# Editing a nanobody against urease subunit gamma

A glutamate on a helix of urease subunit gamma from Proteus hauseri took hydrogen bonds from a whole stretch of the starting nanobody's CDR2, its second binding loop.

Target sequence: MELTPREKDKLLLFTAGLVAERRLAKGLKLNYPESVALISCAIMEGAREGKTVAQLMSEGRAVLTAEQVMEGIPEMIKDIQVECTFPDGTKLVSIHDPIV

Starting nanobody: QVQLVESGGGLVQAGGSLRLSCAASGSISRIYTMGWYRQAPGKQRELVAAIFFLGSTIYADSVKGRFTISRGNAKNTVYLQMNSLSVEDTAVYYCAADVISGDSDGTKAYRADYWGQGTQVTVSS

Predicted complex (target, then binder):
């Protein structure tokens, strides 16, 4: 099976998101890369489900709460940008202050 | 406003099976985590099972191997398949959304932001 570099990066990100969610389900607070990975996965999955950029920008701010992450993580993550493929092309979804 | 509506409760003989359904509606931009709690007479409400957005699940020790939580195609619906029921499973079962871990002392305690009205499950011997 032959994958492009972009396809490989997305698989790695999705795998990281799965690991992050499993840790969250066990009651662990997430660190920086886990938090970014999980939010990014939620956005990518929403895009595959046909949600609009506007919906994803709103939903991206509701994936994780401050209680679910380690101290300082909400302030460390100011923006998350996720490249998503939509029916009318590839677009960048930007989530400002995703953890409040 | 988020509304959670349970269905599928009722009376069942010990050893039997029952499937609960919960549908979420209202002004929902997302539902990340859904789950089931139960409360037996004279006892505290306890988490039974929860399912997360990417499919991770948790179960109370008392139901592992007997109960299965799953999410419907629309992701606003969850099911609880309850097999090998015993009289000790008799309780009001509540659907819940946005389940959050609330305890760090080694005891799994999970809180939820949204609750349904509950459905009675009664297991007769």
């Amino acid at each position: 099976m032959e994958l492009t570099p972009r396809e490989k990066d997305k698989l790695l990100l999705f795998t990281a998101g799965l690991v992050a969610e499993r840790r969250l389900a066990k009651g662990l607070k997430l660190n920086y890369p886990e938090s970014v990975a999980l939010i990014s996965c939620a956005i990518m999955e929403g895009a595959r489900e046909g949600k609009t950029v506007a919906q994803l920008m709103s939903e991206g701010r509701a994936v994780l709460t401050a209680e679910q992450v380690m101290e300082g993580i909400p302030e460390m993550i100011k923006d998350i940008q996720v490249e998503c493929t939509f029916p009318d092309g590839t677009k960048l979804v930007s989530i400002h202050d995703p953890i409040v | 406003q988020v509304q959670l509506v349970e269905s599928g409760g009722g009376l069942v003989q010990a050893g039997g099976s029952l499937r609960l359904s919960c549908a979420a509606s209202g002004s929902i931009s997302r539902i990340y985590t859904m789950g089931w709690y139960r409360q037996a007479p004279g006892k505290q409400r306890e988490l039974v099972a929860a399912i997360f957005f990417l499919g991770s699940t948790i179960y109370a020790d008392s139901v592992k191997g007997r109960f299965t939580i799953s999410r419907g195609n629309a992701k606003n619906t969850v099911y609880l398949q309850m097999n090998s029921l015993s009289v000790e499973d008799t309780a009001v079962y509540y659907c819940a959304a946005d389940v959050i871990s609330g305890d760090s002392d080694g005891t799994k305690a999970y809180r939820a932001d949204y609750w349904g009205q509950g459905t009675q499950v009664t297991v007769s011997s």

That glutamate was target E21, held by the backbone of binder F53 through S56 and by the S56 side chain. Numbering is sequential along each chain, and every edited residue is the binder's. All structures and outcomes here were computed, and none was confirmed by experiment. Each design was made from, and compared with, the best so far, called the baseline.

## Around the binding loops

The first design combined R30L and T57I. R30 lay against target A62 and hydrogen-bonded to its backbone, while T57 had no consistent partner. The design ranked higher and became the baseline. L30 only grazed target K51, but the nanobody shifted, letting its S29 backbone bond to K51 and its I100 meet target A62 and V63. The new seating may explain the gain, though neither edit was tested alone.

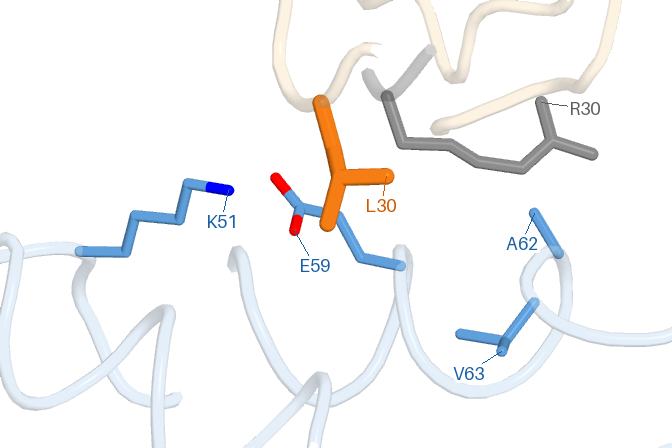
R30L near target K51, E59, A62 and V63, with the old side chain gray, the new one orange and target residues blue. These views use one predicted model apiece and draw its polar contacts as dashes; only those that persist from model to model count as bonds in the text.

Next came I58V and K108F, where I58 rested on target A25 and K108 brushed target S58. The ranking was about the same, and the baseline stayed. Each replacement kept its predecessor's contact, suggesting that these peripheral positions tolerated the changes.

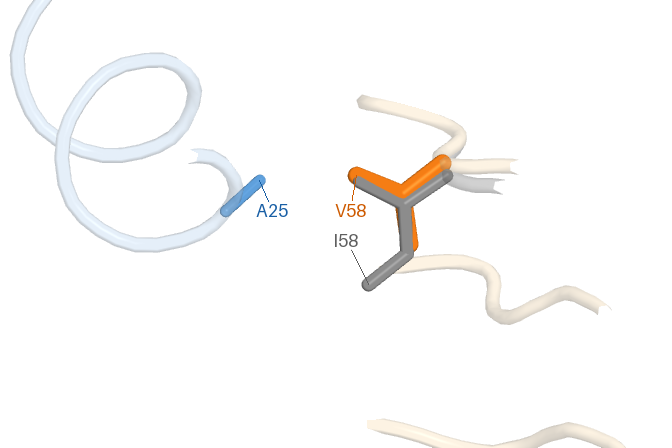
I58V beside target A25.

S56T, G102L and T107S followed. S56 bonded to target E21 and lay against E21 and R22, G102 had no lasting contact, and T107 skimmed target S58. This was a far better predicted binder, and all three edits were kept. T56 and S107 preserved the earlier contacts, while L102 reached target Q55 and S58. Leucine plausibly covered helix surface that glycine could not, although this design alone could not apportion credit.

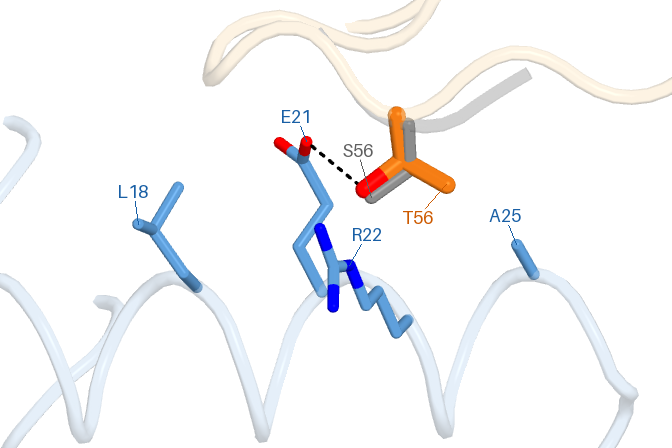
S56T among target L18, E21, R22 and A25.

## The CDR2 patch and its flanks

L54H was paired with I58M. L54 nestled among target G17, L18, E21 and C41, whereas I58 scarcely reached A25. The design ranked far lower. H54 kept the backbone bond to E21 but lost G17, M58 settled on A25, and binder K75 lost a salt bridge to target E49. Polar histidine probably suited this largely nonpolar patch poorly, though I58M may have contributed.

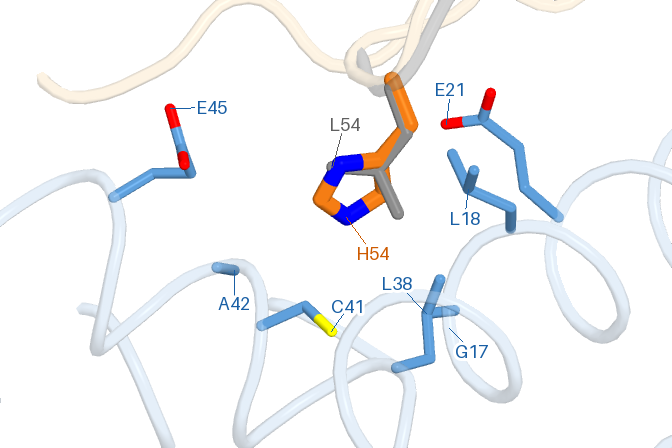
L54H with target G17, L18, E21, C41 and their neighbors.

Another design carried L30H, L54K and L102P, replacing leucines that touched target E59, the patch around L18, and Q55 and S58, respectively. It ranked far worse, and the nanobody could not be placed reliably. Burying a charge or constraining CDR3 with proline could have been responsible, but there were no dependable contacts to check.

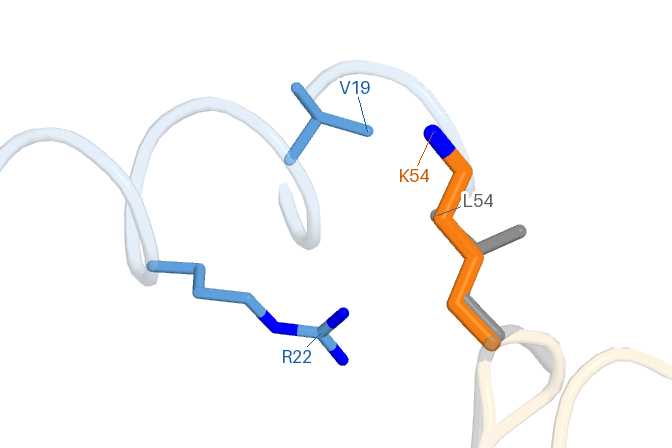
L54K near target V19 and R22, with the old binder laid onto the new pose.

L30R and T56S restored two starting residues. L30 had leaned on target E59, and T56 on E21 and R22. The pair was predicted to be severely damaging. R30 regained its bond to A62, but the pose moved, breaking the bonds from binder S29 to target K51 and E59. S56 still bonded to E21 but left R22. Leucine, threonine's extra methyl group, or both apparently helped seat the nanobody.

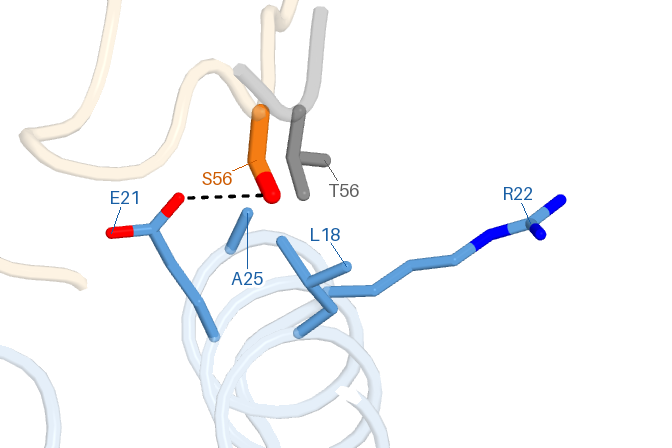
T56S beside target L18, E21, R22 and A25.

F53Y, I100M and R111F were tried together. F53 touched target A42 and bonded to E21, and I100 covered target E59, A62 and V63. R111 lay on target T65 and hydrogen-bonded to Q68 and the backbone of A62 and V63. The result was a much poorer predicted binder, with no trustworthy pose. Phenylalanine cannot replace arginine's side-chain hydrogen bonds, which offers one possible cause.

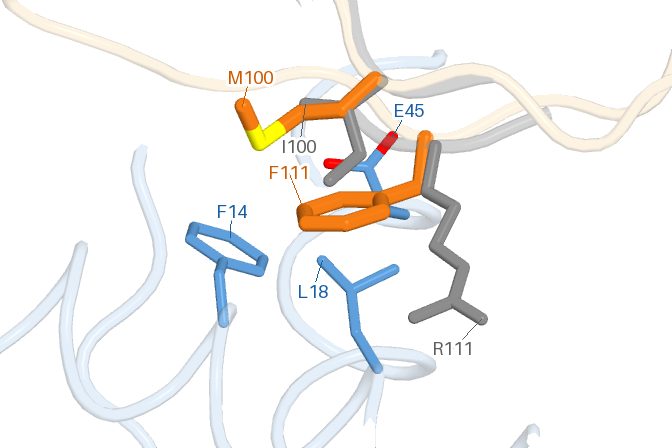
R111F and I100M with target F14, L18 and E45, the old binder overlaid on the new pose.

L54R and A109K altered the leucine by target L18 and an alanine lightly touching target S58, E59 and A62. The design ranked far lower, and its placement was uncertain. As with histidine and lysine, polarity at position 54 was a likely liability, although that position was never edited alone.

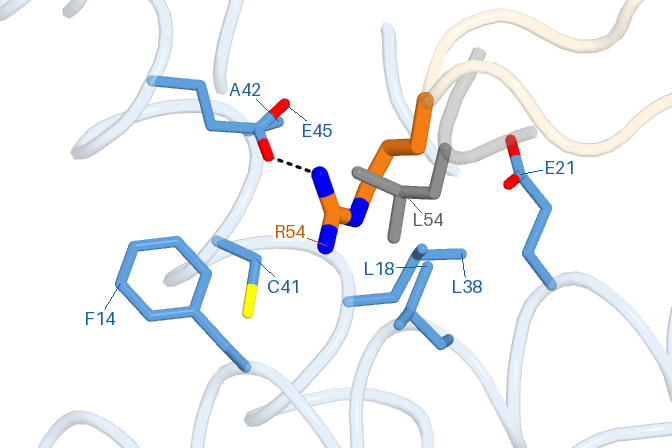
L54R amid target residues including L18, E21, L38 and C41.

## CDR1 and the neighboring helices

Y32W enlarged a ring that rested on target L24. The design ranked far worse. W32 reached target L38, A42 and V63, but the nanobody shifted, its S29 losing the bonds to K51 and E59 and its L30 leaving E59. The larger ring seemed to gain contacts at its neighbors' expense.

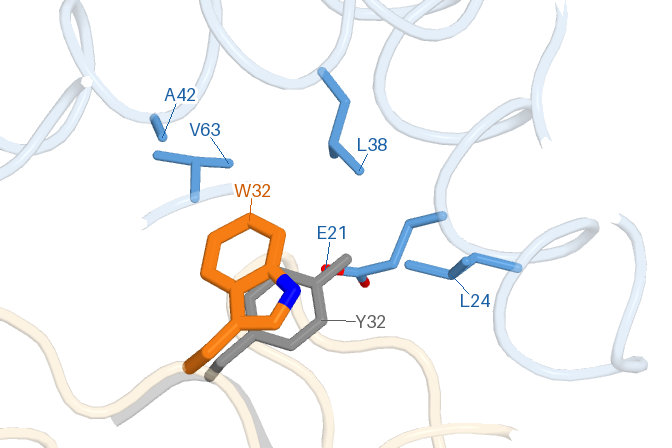
Y32W among target E21, L24, L38, A42 and V63.

Y32W was then combined with D103S, at an aspartate with no regular target contact. This design ranked slightly higher and became the baseline. W32 met target L38 and V63 without the shift, and binder L54 also reached L38. D103S alone distinguished this design from the previous one, yet S103 found no steady partner, so its influence was presumably indirect.

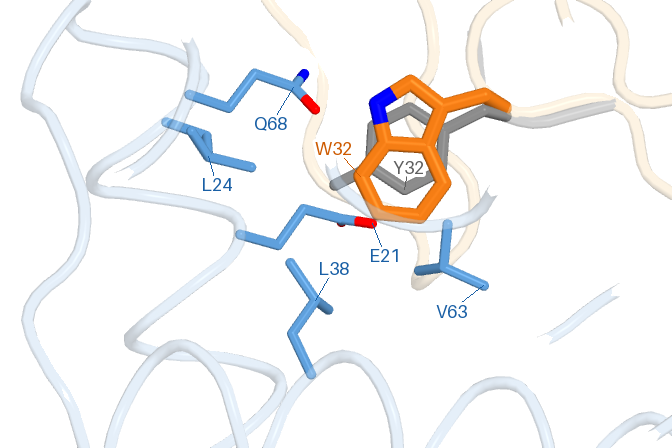
Y32W near target E21, L24, L38, V63 and Q68.

T33K changed another residue without a consistent target contact. It was predicted to be slightly advantageous and was carried forward. K33 also stayed clear, while binder L102 extended to target E59. The contacts offered little explanation for the small gain.

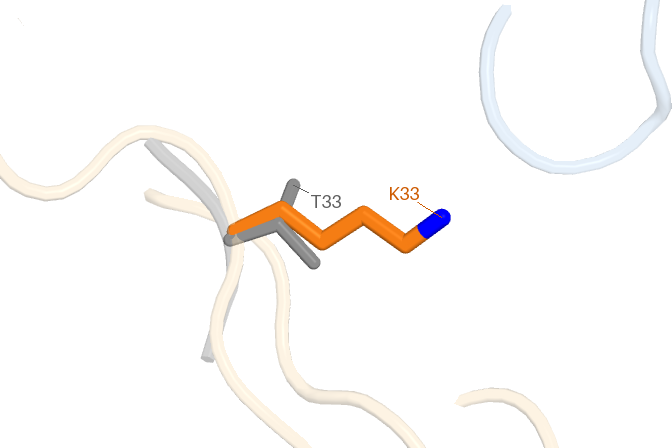
T33K, with no target residue close enough to draw.

S29R came with S107L. S29 bonded to target K51 through its backbone and to E59 through its hydroxyl, and the S107 backbone bonded to target S58. The design ranked lower. R29 formed a salt bridge with E59 and a bond to Q55, but L107 lost its bond, and binder L102 left target Q55 and S58. The new charge pair apparently did not repay these losses.

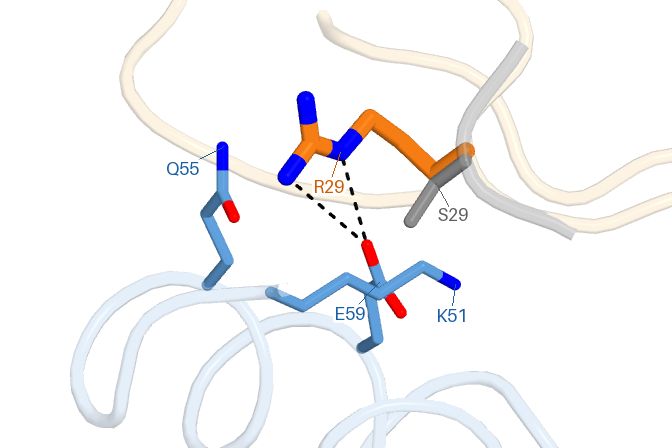
S29R facing target K51, Q55 and E59.

## Beside target E21

T56W replaced the threonine that bonded to target E21 and lay against R22. It gave a poorer predicted binder. W56 retained the packing and backbone bond but lost the side-chain bond to E21, and binder W32 left target V63. The hydroxyl shared by serine and threonine probably mattered here.

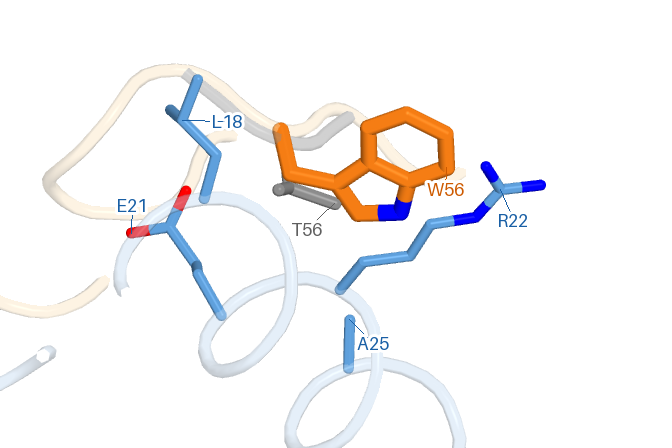
T56W beside target L18, E21, R22 and A25.

## CDR3 along the helix bearing target S58

L102T shortened a side chain spanning target Q55, S58 and E59. The design ranked worse. T102 made no lasting contact, and binder S29, G106 and R111 lost hydrogen bonding to the target. This lone edit supported the inference that leucine's nonpolar reach helped hold the loop against the helix.

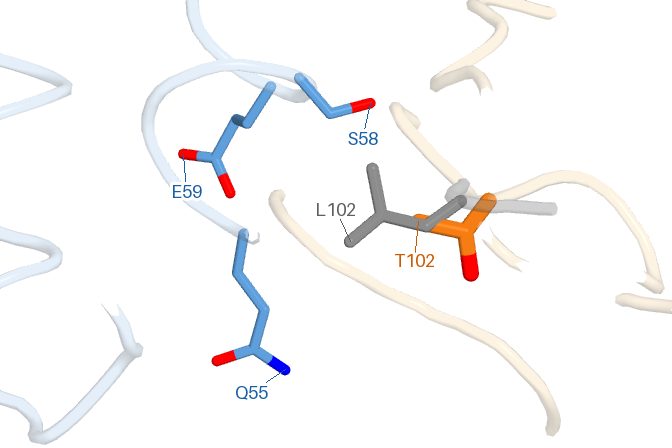
L102T near target Q55, S58 and E59.

A109N and R111T changed the alanine skimming that helix and the arginine bonded to target A62, V63 and Q68. The design ranked far lower and yielded no reliable pose. Both designs lacking R111 fared this way, suggesting an anchoring role, though each carried other edits.

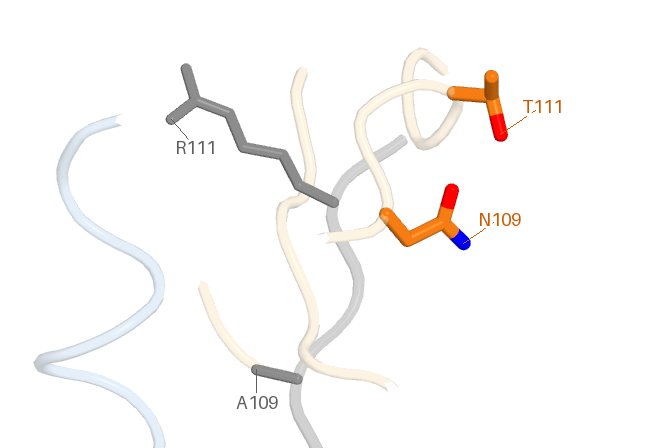
R111T and A109N, with the old binder laid onto the new pose and no target residue near enough to draw.

S29E and I100Y replaced the serine bonded to target K51 and E59 and the isoleucine on target A62 and V63. The pair was predicted to be highly damaging. E29 put a negative charge near E59, while Y100 touched E59 and A62 but lost V63. Charge repulsion, the bulkier ring, or both may have been responsible.

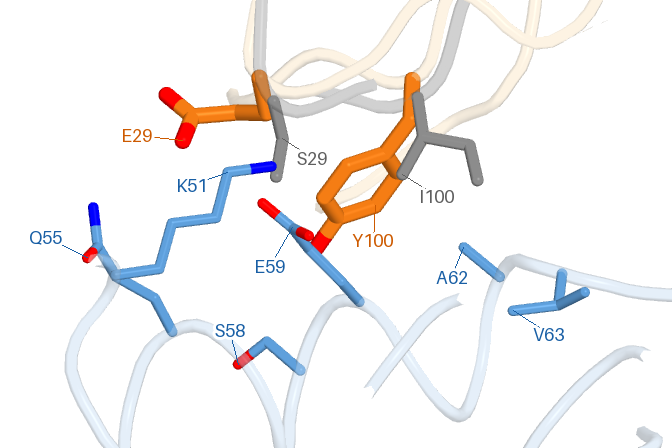
I100Y and S29E with target K51, Q55, S58, E59, A62 and V63.

## The whole interface

The best design was the baseline established by T33K. It carried R30L, Y32W, T33K, S56T, T57I, G102L, D103S and T107S, ranked far higher than the start, and had a confidently predicted interface.

Final nanobody: QVQLVESGGGLVQAGGSLRLSCAASGSISLIWKMGWYRQAPGKQRELVAAIFFLGTIIYADSVKGRFTISRGNAKNTVYLQMNSLSVEDTAVYYCAADVISLSSDGSKAYRADYWGQGTQVTVSS

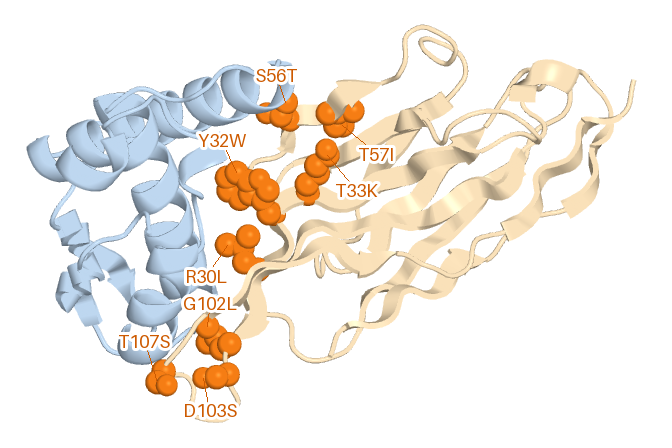
The final complex, with the target pale blue, the binder pale orange and side chains that differ from the start as orange spheres.

The predictions favored a CDR2 backbone wrapped around target E21, with threonine's hydroxyl at binder position 56 and leucine at 54 in the nonpolar patch. Along target Q55 to Q68, they favored aliphatic side chains at binder positions 30, 100 and 102, a small hydrogen-bond donor at 29, and arginine at 111. Tryptophan at 32 was favored only alongside D103S. Although many of these preferences rested on combined edits, the predictions argued against polar or charged residues at 54, an acid facing target E59, and bulk that won new contacts by displacing existing ones.